The target is a DUF4327 domain-containing protein from Desertifilum.

Target sequence: MSQQVIHPMVKLQRQVQSLVDSKAIKPNDSIWKIALLYGDDWPRWKQELLAYEFTMQDPVGDLLAVEAWDDE

Starting nanobody, numbered sequentially along the chain: QVQLVETGGGLVQAGGSLRLSCAASGNNISIYNMGWFRQAPGKQRELVAAILSRDITDYADSVKGRFTISRDNTKGSVYLQMNSLKPEDTAVYYCAAVRLGDGLIVDEYWGRGTQVTVSS

Backbone model:
Amino acid sequence: MSQQVIHPMVKLQRQVQSLVDSKAIKPNDSIWKIALLYGDDWPRWKQELLAYEFTMQDPVGDLLAVEAWDDE
Amino acid sequence: QVQLVETGGGLVQAGGSLRLSCAASGNNISIYNMGWFRQAPGKQRELVAAILSRDITDYADSVKGRFTISRDNTKGSVYLQMNSLKPEDTAVYYCAAVRLGDGLIVDEYWGRGTQVTVSS
Repeated sequence: MSQQVIHPMVKLQRQVQSLVDSKAIKPNDSIWKIALLYGDDWPRWKQELLAYEFTMQDPVGDLLAVEAWDDE
Repeated sequence: QVQLVETGGGLVQAGGSLRLSCAASGNNISIYNMGWFRQAPGKQRELVAAILSRDITDYADSVKGRFTISRDNTKGSVYLQMNSLKPEDTAVYYCAAVRLGDGLIVDEYWGRGTQVTVSS
């Protein structure tokens, strides 16, 4: 069986979904809150989010609503 | 518990500089990611600068090259050096301390804010 590689943004979505499910953050919170929670990992995630045209003011729910990530 | 107090705000002419300080009191402030945020009337609060663990920093594009965040863990203080100020920098500036605790519990603390007004 080959090892499955999960798209980095799917990994981020899963982590953020867990925070929403536990009520640590709300879907209407702005993406900047993820930045402060993730610490040292944030520069990488910010780069990916900007490449997919998210802004720091966008609600977390917009990130969670993406169903497929297009690398091209 | 953490308490945050901002100082250093005021009125300054465009092109001027201000240095904001955030004094943190409480145990173990070094485990928190810290940030400066600002909110102008009628706008959402926006991140201006962050200083993360291992002193990794990040900035809003609108302030890159003009603002510098720094931290002194021995004093428990965070600073924002603001140079080349513009009228659009006018806002209440807030200091925040945030971390993700055990069990996905968010610890977050906010200061009361300090007004920065940049006149043309």

All structures and binding changes here are computed predictions, and none has been confirmed by measurement.

## Trial 1

Taken together, S53G + I56F + Y59L appear binding-neutral in the prediction, so the starting design remains the incumbent. These CDR2 edits remove hydrogen bonds to target D40 and K46 and move position 56 from target D40 onto P43. Binder R54 also loses its salt bridge to target D40, which suggests these polar contacts are replaceable.

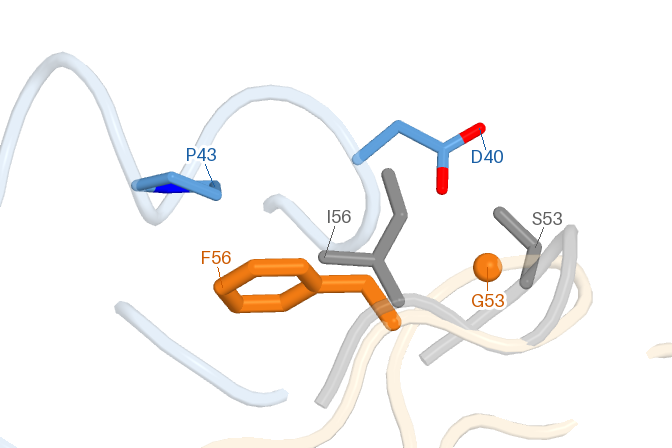
I56F and S53G near target D40 and P43, with old side chains gray, new ones orange and target residues blue. The close-ups each come from a single predicted structure, whose polar contacts are dashed; some don't hold up in repeat predictions, and the text doesn't count them.

## Trial 2

If the binder undergoes M34A + R54S + I56L + D58L, the complex is predicted to form far less readily. The edits remove the side chains that form salt bridges with target D40 and K46, but no reliable pose emerges to show which change matters.

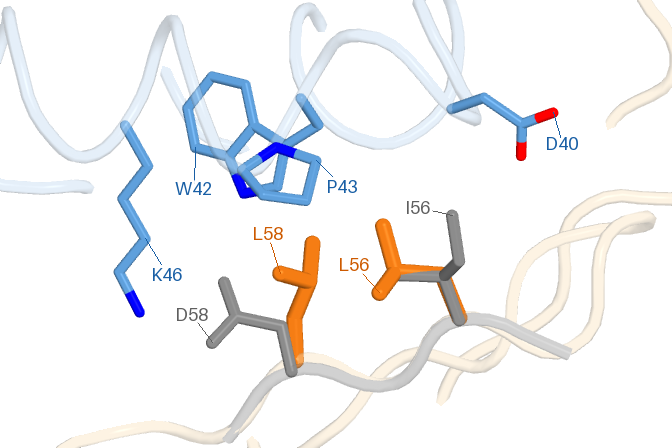
D58L and I56L laid onto the earlier design's pose, beside target D40, W42, P43 and K46.

## Trial 3

Should I56L + L104P + V106A be adopted, the target is expected to be held more weakly. In the incumbent's CDR3, L104 rests on target S18, L19 and S22, and V106 on target A24 and L37. Alanine may underfill that second, hydrophobic spot, though the variant's placement is uncertain.

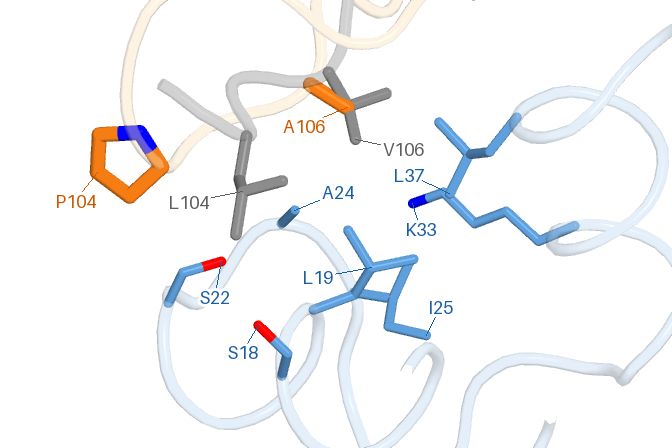
L104P and V106A with target S18, L19, S22, A24 and L37.

## Trial 4

When M34T + S53G + V98L + L104P are introduced, predicted binding improves, and this variant becomes the incumbent. The longer leucine at CDR3 position 98 keeps target L36 and L37 and reaches K33, while binder L100 picks up target Y38. That extra packing plausibly outweighs the losses: P104 retains only target S22, and binder positions 53 and 54 give up their polar contacts with target D40. Position 34 hardly meets the target either way.

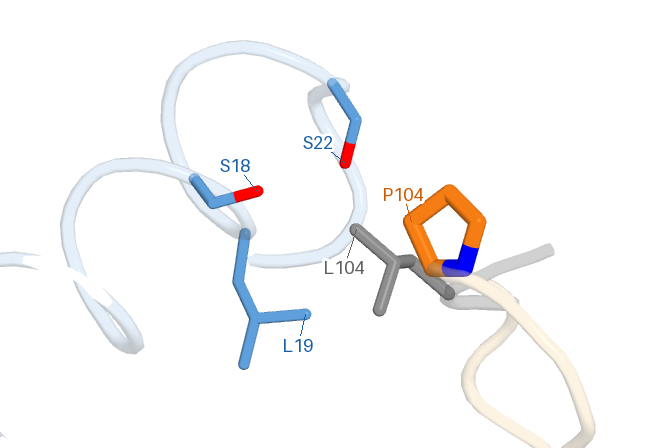
L104P beside target S18, L19 and S22.

## Trial 5

As a set, L52I + I56W + L98V appear to disfavor binding in the model. Isoleucine at 52 loses target L36, tryptophan at 56 keeps target P43 but loses D40, and valine at 98 no longer reaches target K33. Side chains that branch close to the backbone may lack the reach needed at 52 and 98.

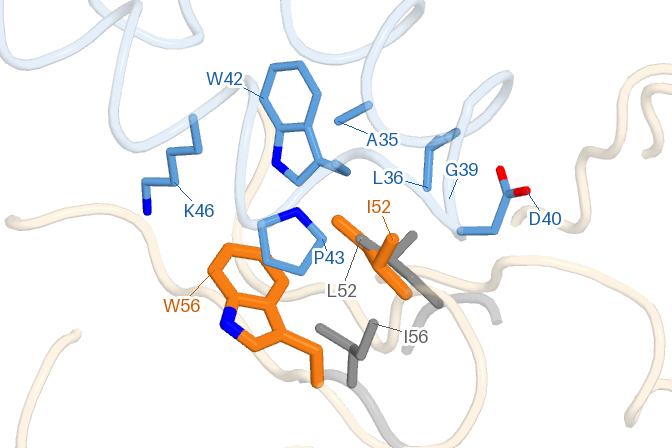
L52I and I56W among target A35, L36, G39, D40, W42 and P43.

## Trial 6

With N33T + L52D + G53I + L98I, the complex is expected to form far less readily. No dependable pose emerges. In the incumbent, N33 hydrogen-bonds to the backbone of target L36, and L52 sits against target A35, L36, G39 and W42. Burying a charged aspartate in that nonpolar patch is one likely cost.

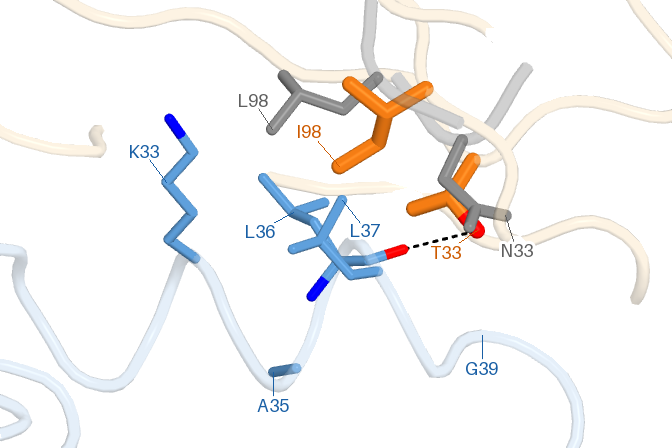
L98I and N33T near target K33, L36 and L37.

## Trial 7

Adopting T34M + L98I + L100A is predicted to loosen the hold on the target. Binder I98 keeps target L36 but drops K33 and L37. Binder A100 only grazes target L37, where leucine covers L19, L37 and Y38. Position 34 stays marginal, so lost CDR3 packing is the likeliest explanation.

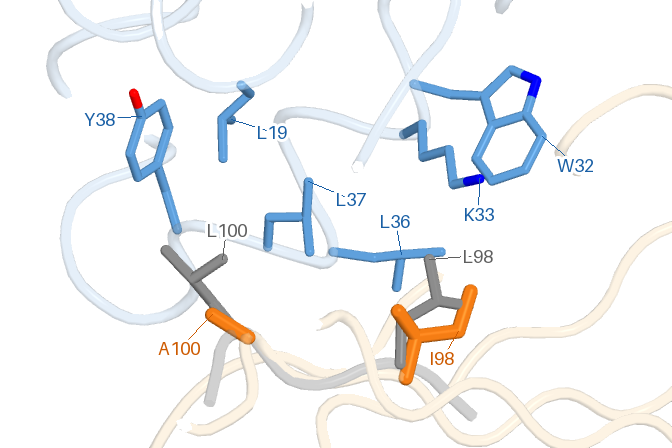
L98I and L100A with target L19, K33, L36, L37 and Y38.

## Trial 8

When D58L + L98I + P104R enter the incumbent, modelled binding is greatly weakened. Leucine cannot reproduce binder D58's hydrogen bond to target W42 or its salt bridge to K46, and a long, charged arginine replaces the compact proline against target S22. The variant cannot be placed reliably, so the cause stays open.

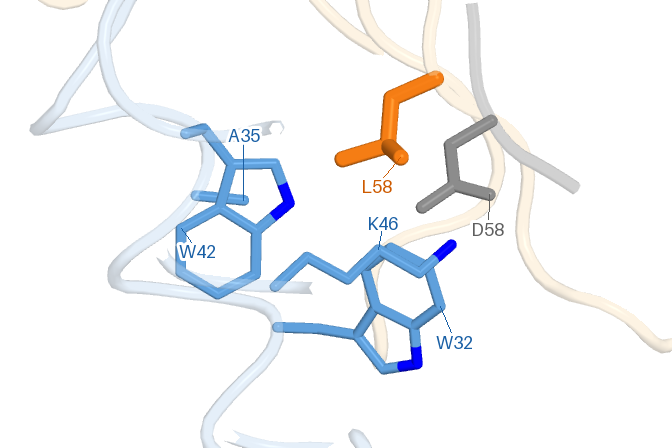
D58L beside target W32, A35, W42 and K46.

## Trial 9

Taken together, D58Y + I105T + V106I appear to favor binding in the prediction, and all three are carried forward. Binder Y58 trades the polar contacts with target W42 and K46 for packing against target M56, so that salt bridge is evidently dispensable. Binder I106 adds target L19 and I25 to A24 and L37, probably filling this hydrophobic patch better. Binder T105 only brushes the surface, while R54 gains a backbone hydrogen bond to target D40.

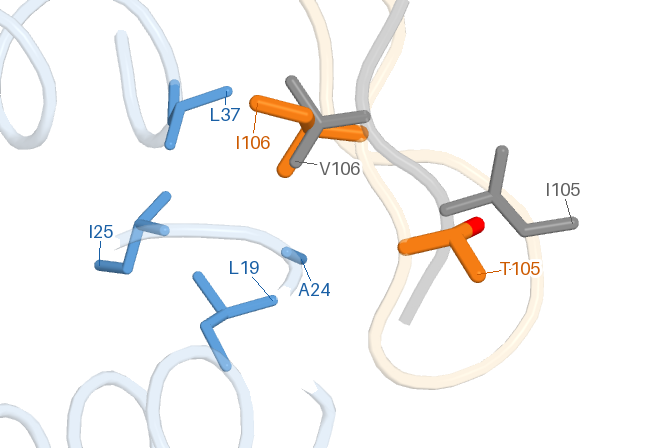
V106I and I105T with target L19, A24, I25 and L37.

## Trial 10

If the binder takes on Y58W + T105L + E108Y, the complex is predicted to form far less readily. Tyrosine cannot maintain binder E108's salt bridge with target K33, and tryptophan may be too bulky where Y58 meets target M56. Both ideas are tentative without a trustworthy pose.

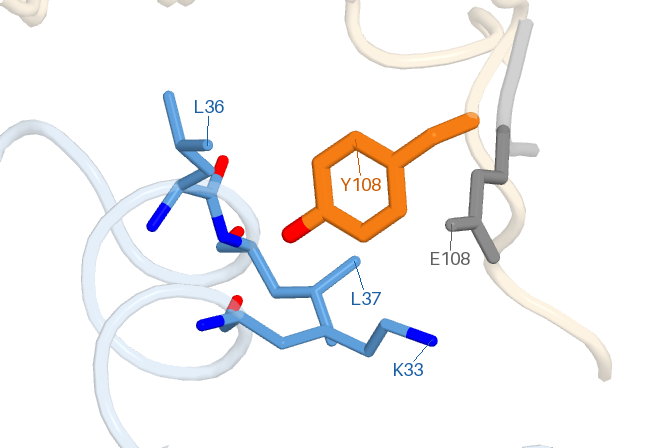
E108Y laid onto the earlier design's pose, near target K33, L36 and L37.

## Trial 11

Should L52S + I56V + R99A + P104G be adopted, the expected hold on the target is far weaker. All four side chains shrink, and the model finds no convincing arrangement. Serine probably cannot cover binder L52's patch around target L36 and W42, and glycine may loosen the loop where P104 packs against target S22 and makes a backbone hydrogen bond to it.

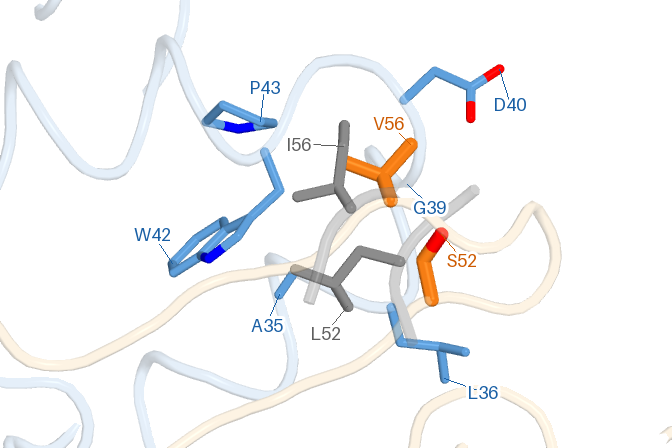
L52S and I56V near target A35, L36, W42 and P43.

## Trial 12

Introducing G53D + R54H + Y58F + T105P sharply weakens predicted binding. Binder D53 puts a negative charge against target D40, a likely repulsion, and H54 loses the backbone hydrogen bond to that residue. The ring at 58 shifts from target M56 to W42. In CDR3, P104 loses target S22 and I106 loses target L19, perhaps because a second proline reshapes the loop.

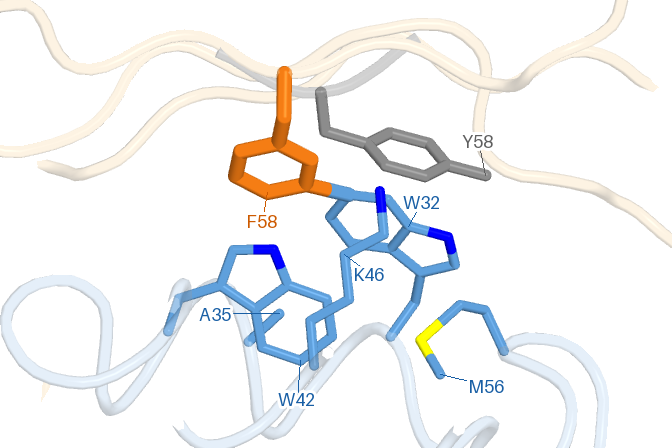
Y58F among target W32, W42, K46 and M56.

## Trial 13

As a group, R54Y + P104G + I106V appear to disfavor binding in the model. Binder G104 gives up the hydrogen bond and packing with target S22, V106 loses target L19 and I25, and Y54 exchanges a hydrogen bond to target D40 for contact with P43. New hydrogen bonds, from binder G53 to target G39 and binder Y58 to target Q57, apparently do not compensate.

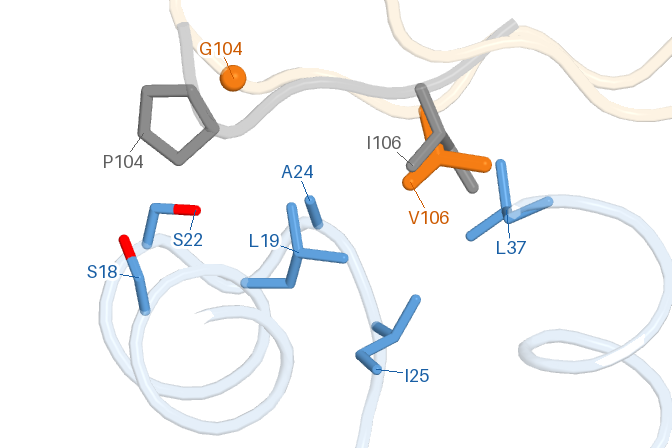
I106V and P104G with target L19, S22, A24, I25 and L37.

## Trial 14

With L52V + I56L + L98I + R99S, the complex is expected to form much less readily. The binder leucines at 52 and 98 both contact target L36, and both become beta-branched residues. Shape may matter here as much as hydrophobicity, although the pose is too uncertain to check.

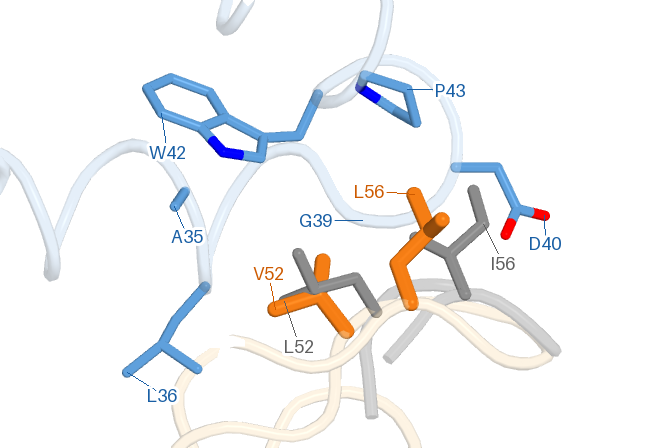
L52V and I56L near target L36, G39, D40, W42 and P43.

## Trial 15

Should I31S + R54P + D102E be adopted, the target is predicted to be held more tightly, and this becomes the incumbent. The contacts do not explain the gain. Binder positions 31 and 102 make no lasting contact before or after, P54 loses the backbone hydrogen bond to target D40, and I106 loses target A24. Proline might stiffen CDR2 helpfully, but that is conjecture.

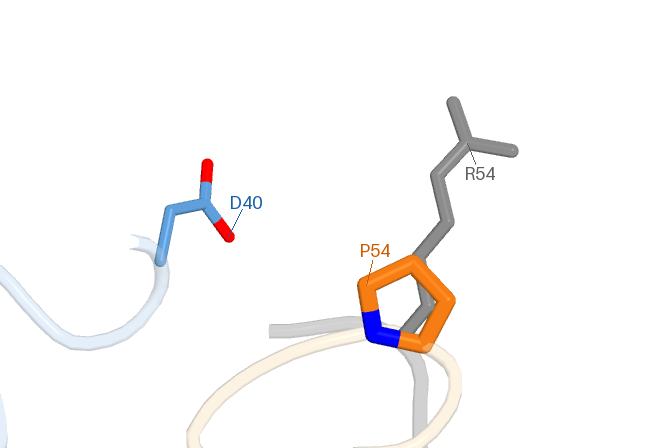
R54P beside target D40.

## Trial 16

When N33G + T34K + I56L + P104G are introduced, computed binding is much weaker. The glycines remove the hydrogen bonds and packing that tie binder 33 to target L36 and binder 104 to target S22, plausibly releasing two anchors at once. Binder L56 keeps target P43 but swaps D40 and W42 for K46, and binder I106 slips from target L19 to A24.

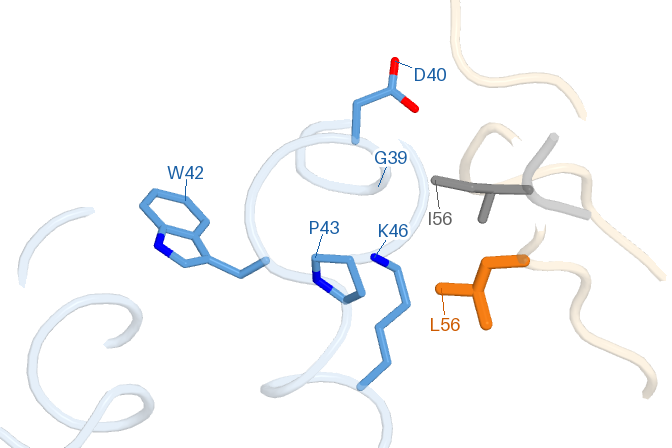
I56L among target D40, W42, P43 and K46.

## Trial 17

Taken together, A50I + L52S + I56Y appear to disfavor binding in the prediction, so the incumbent stands. Binder S52 only skims target A35 and G39 and loses L36 and W42, while binder Y56 keeps target W42 and P43 but drops D40. New packing of binder I50 on target L36 and binder L47 on target M56 seems insufficient to offset this.

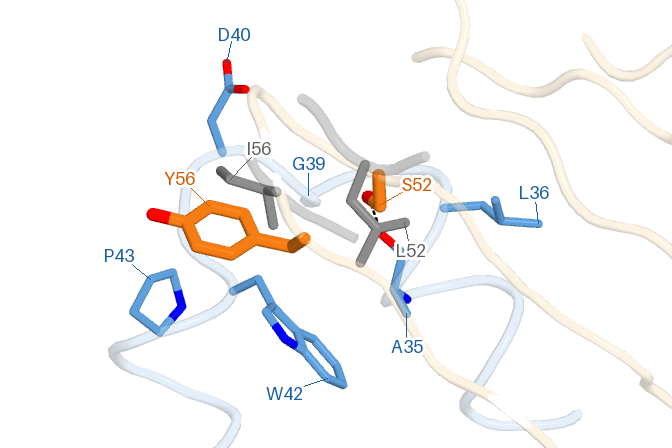
I56Y and L52S near target A35, L36, G39, W42 and P43.

## The overall best

The best design comes from trial 15 and also carries the edits of trials 4 and 9. It is predicted to bind far better than the start, with a confidently modelled interface.

Final sequence: QVQLVETGGGLVQAGGSLRLSCAASGNNISSYNTGWFRQAPGKQRELVAAILGPDITYYADSVKGRFTISRDNTKGSVYLQMNSLKPEDTAVYYCAALRLGEGPTIDEYWGRGTQVTVSS

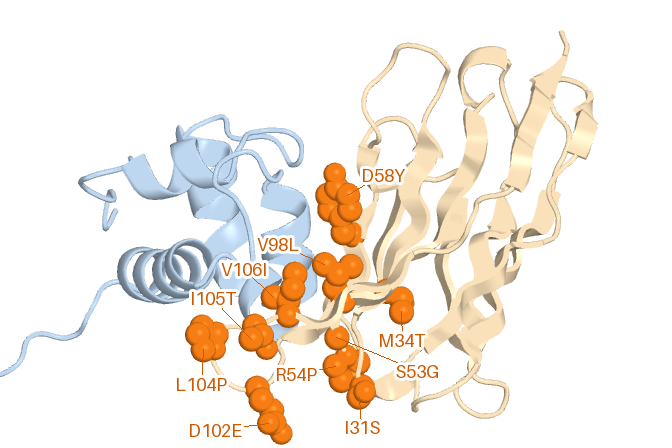
The final complex, with the target pale blue, the binder pale orange and side chains that differ from the start as orange spheres.

## What this target wants

The predictions favor broad hydrophobic coverage of the target's helical surface around W32, L36 and L37. On the binder, that means leucines at 52, 98 and 100, isoleucine at 106 reaching target L19 and I25, and framework F37, L47 and W110 against target W32. Binder I56 and Y58 extend the packing over target W42, P43 and M56.

The favored designs also keep a few polar anchors: binder N33 to the backbone of target L36, the backbone of binder P104 to target S22, and binder E108 to target K33. The starting salt bridges to target D40 and K46 appear expendable.

The predictions argue against polar or beta-branched residues at binder 52, beta-branched ones at 98, smaller side chains at 100 and 106, glycine at 33 or 104, and a negative charge beside target D40. Every edit is tested alongside others, so these preferences are inferences, firmest where they recur, as at 52 and 98.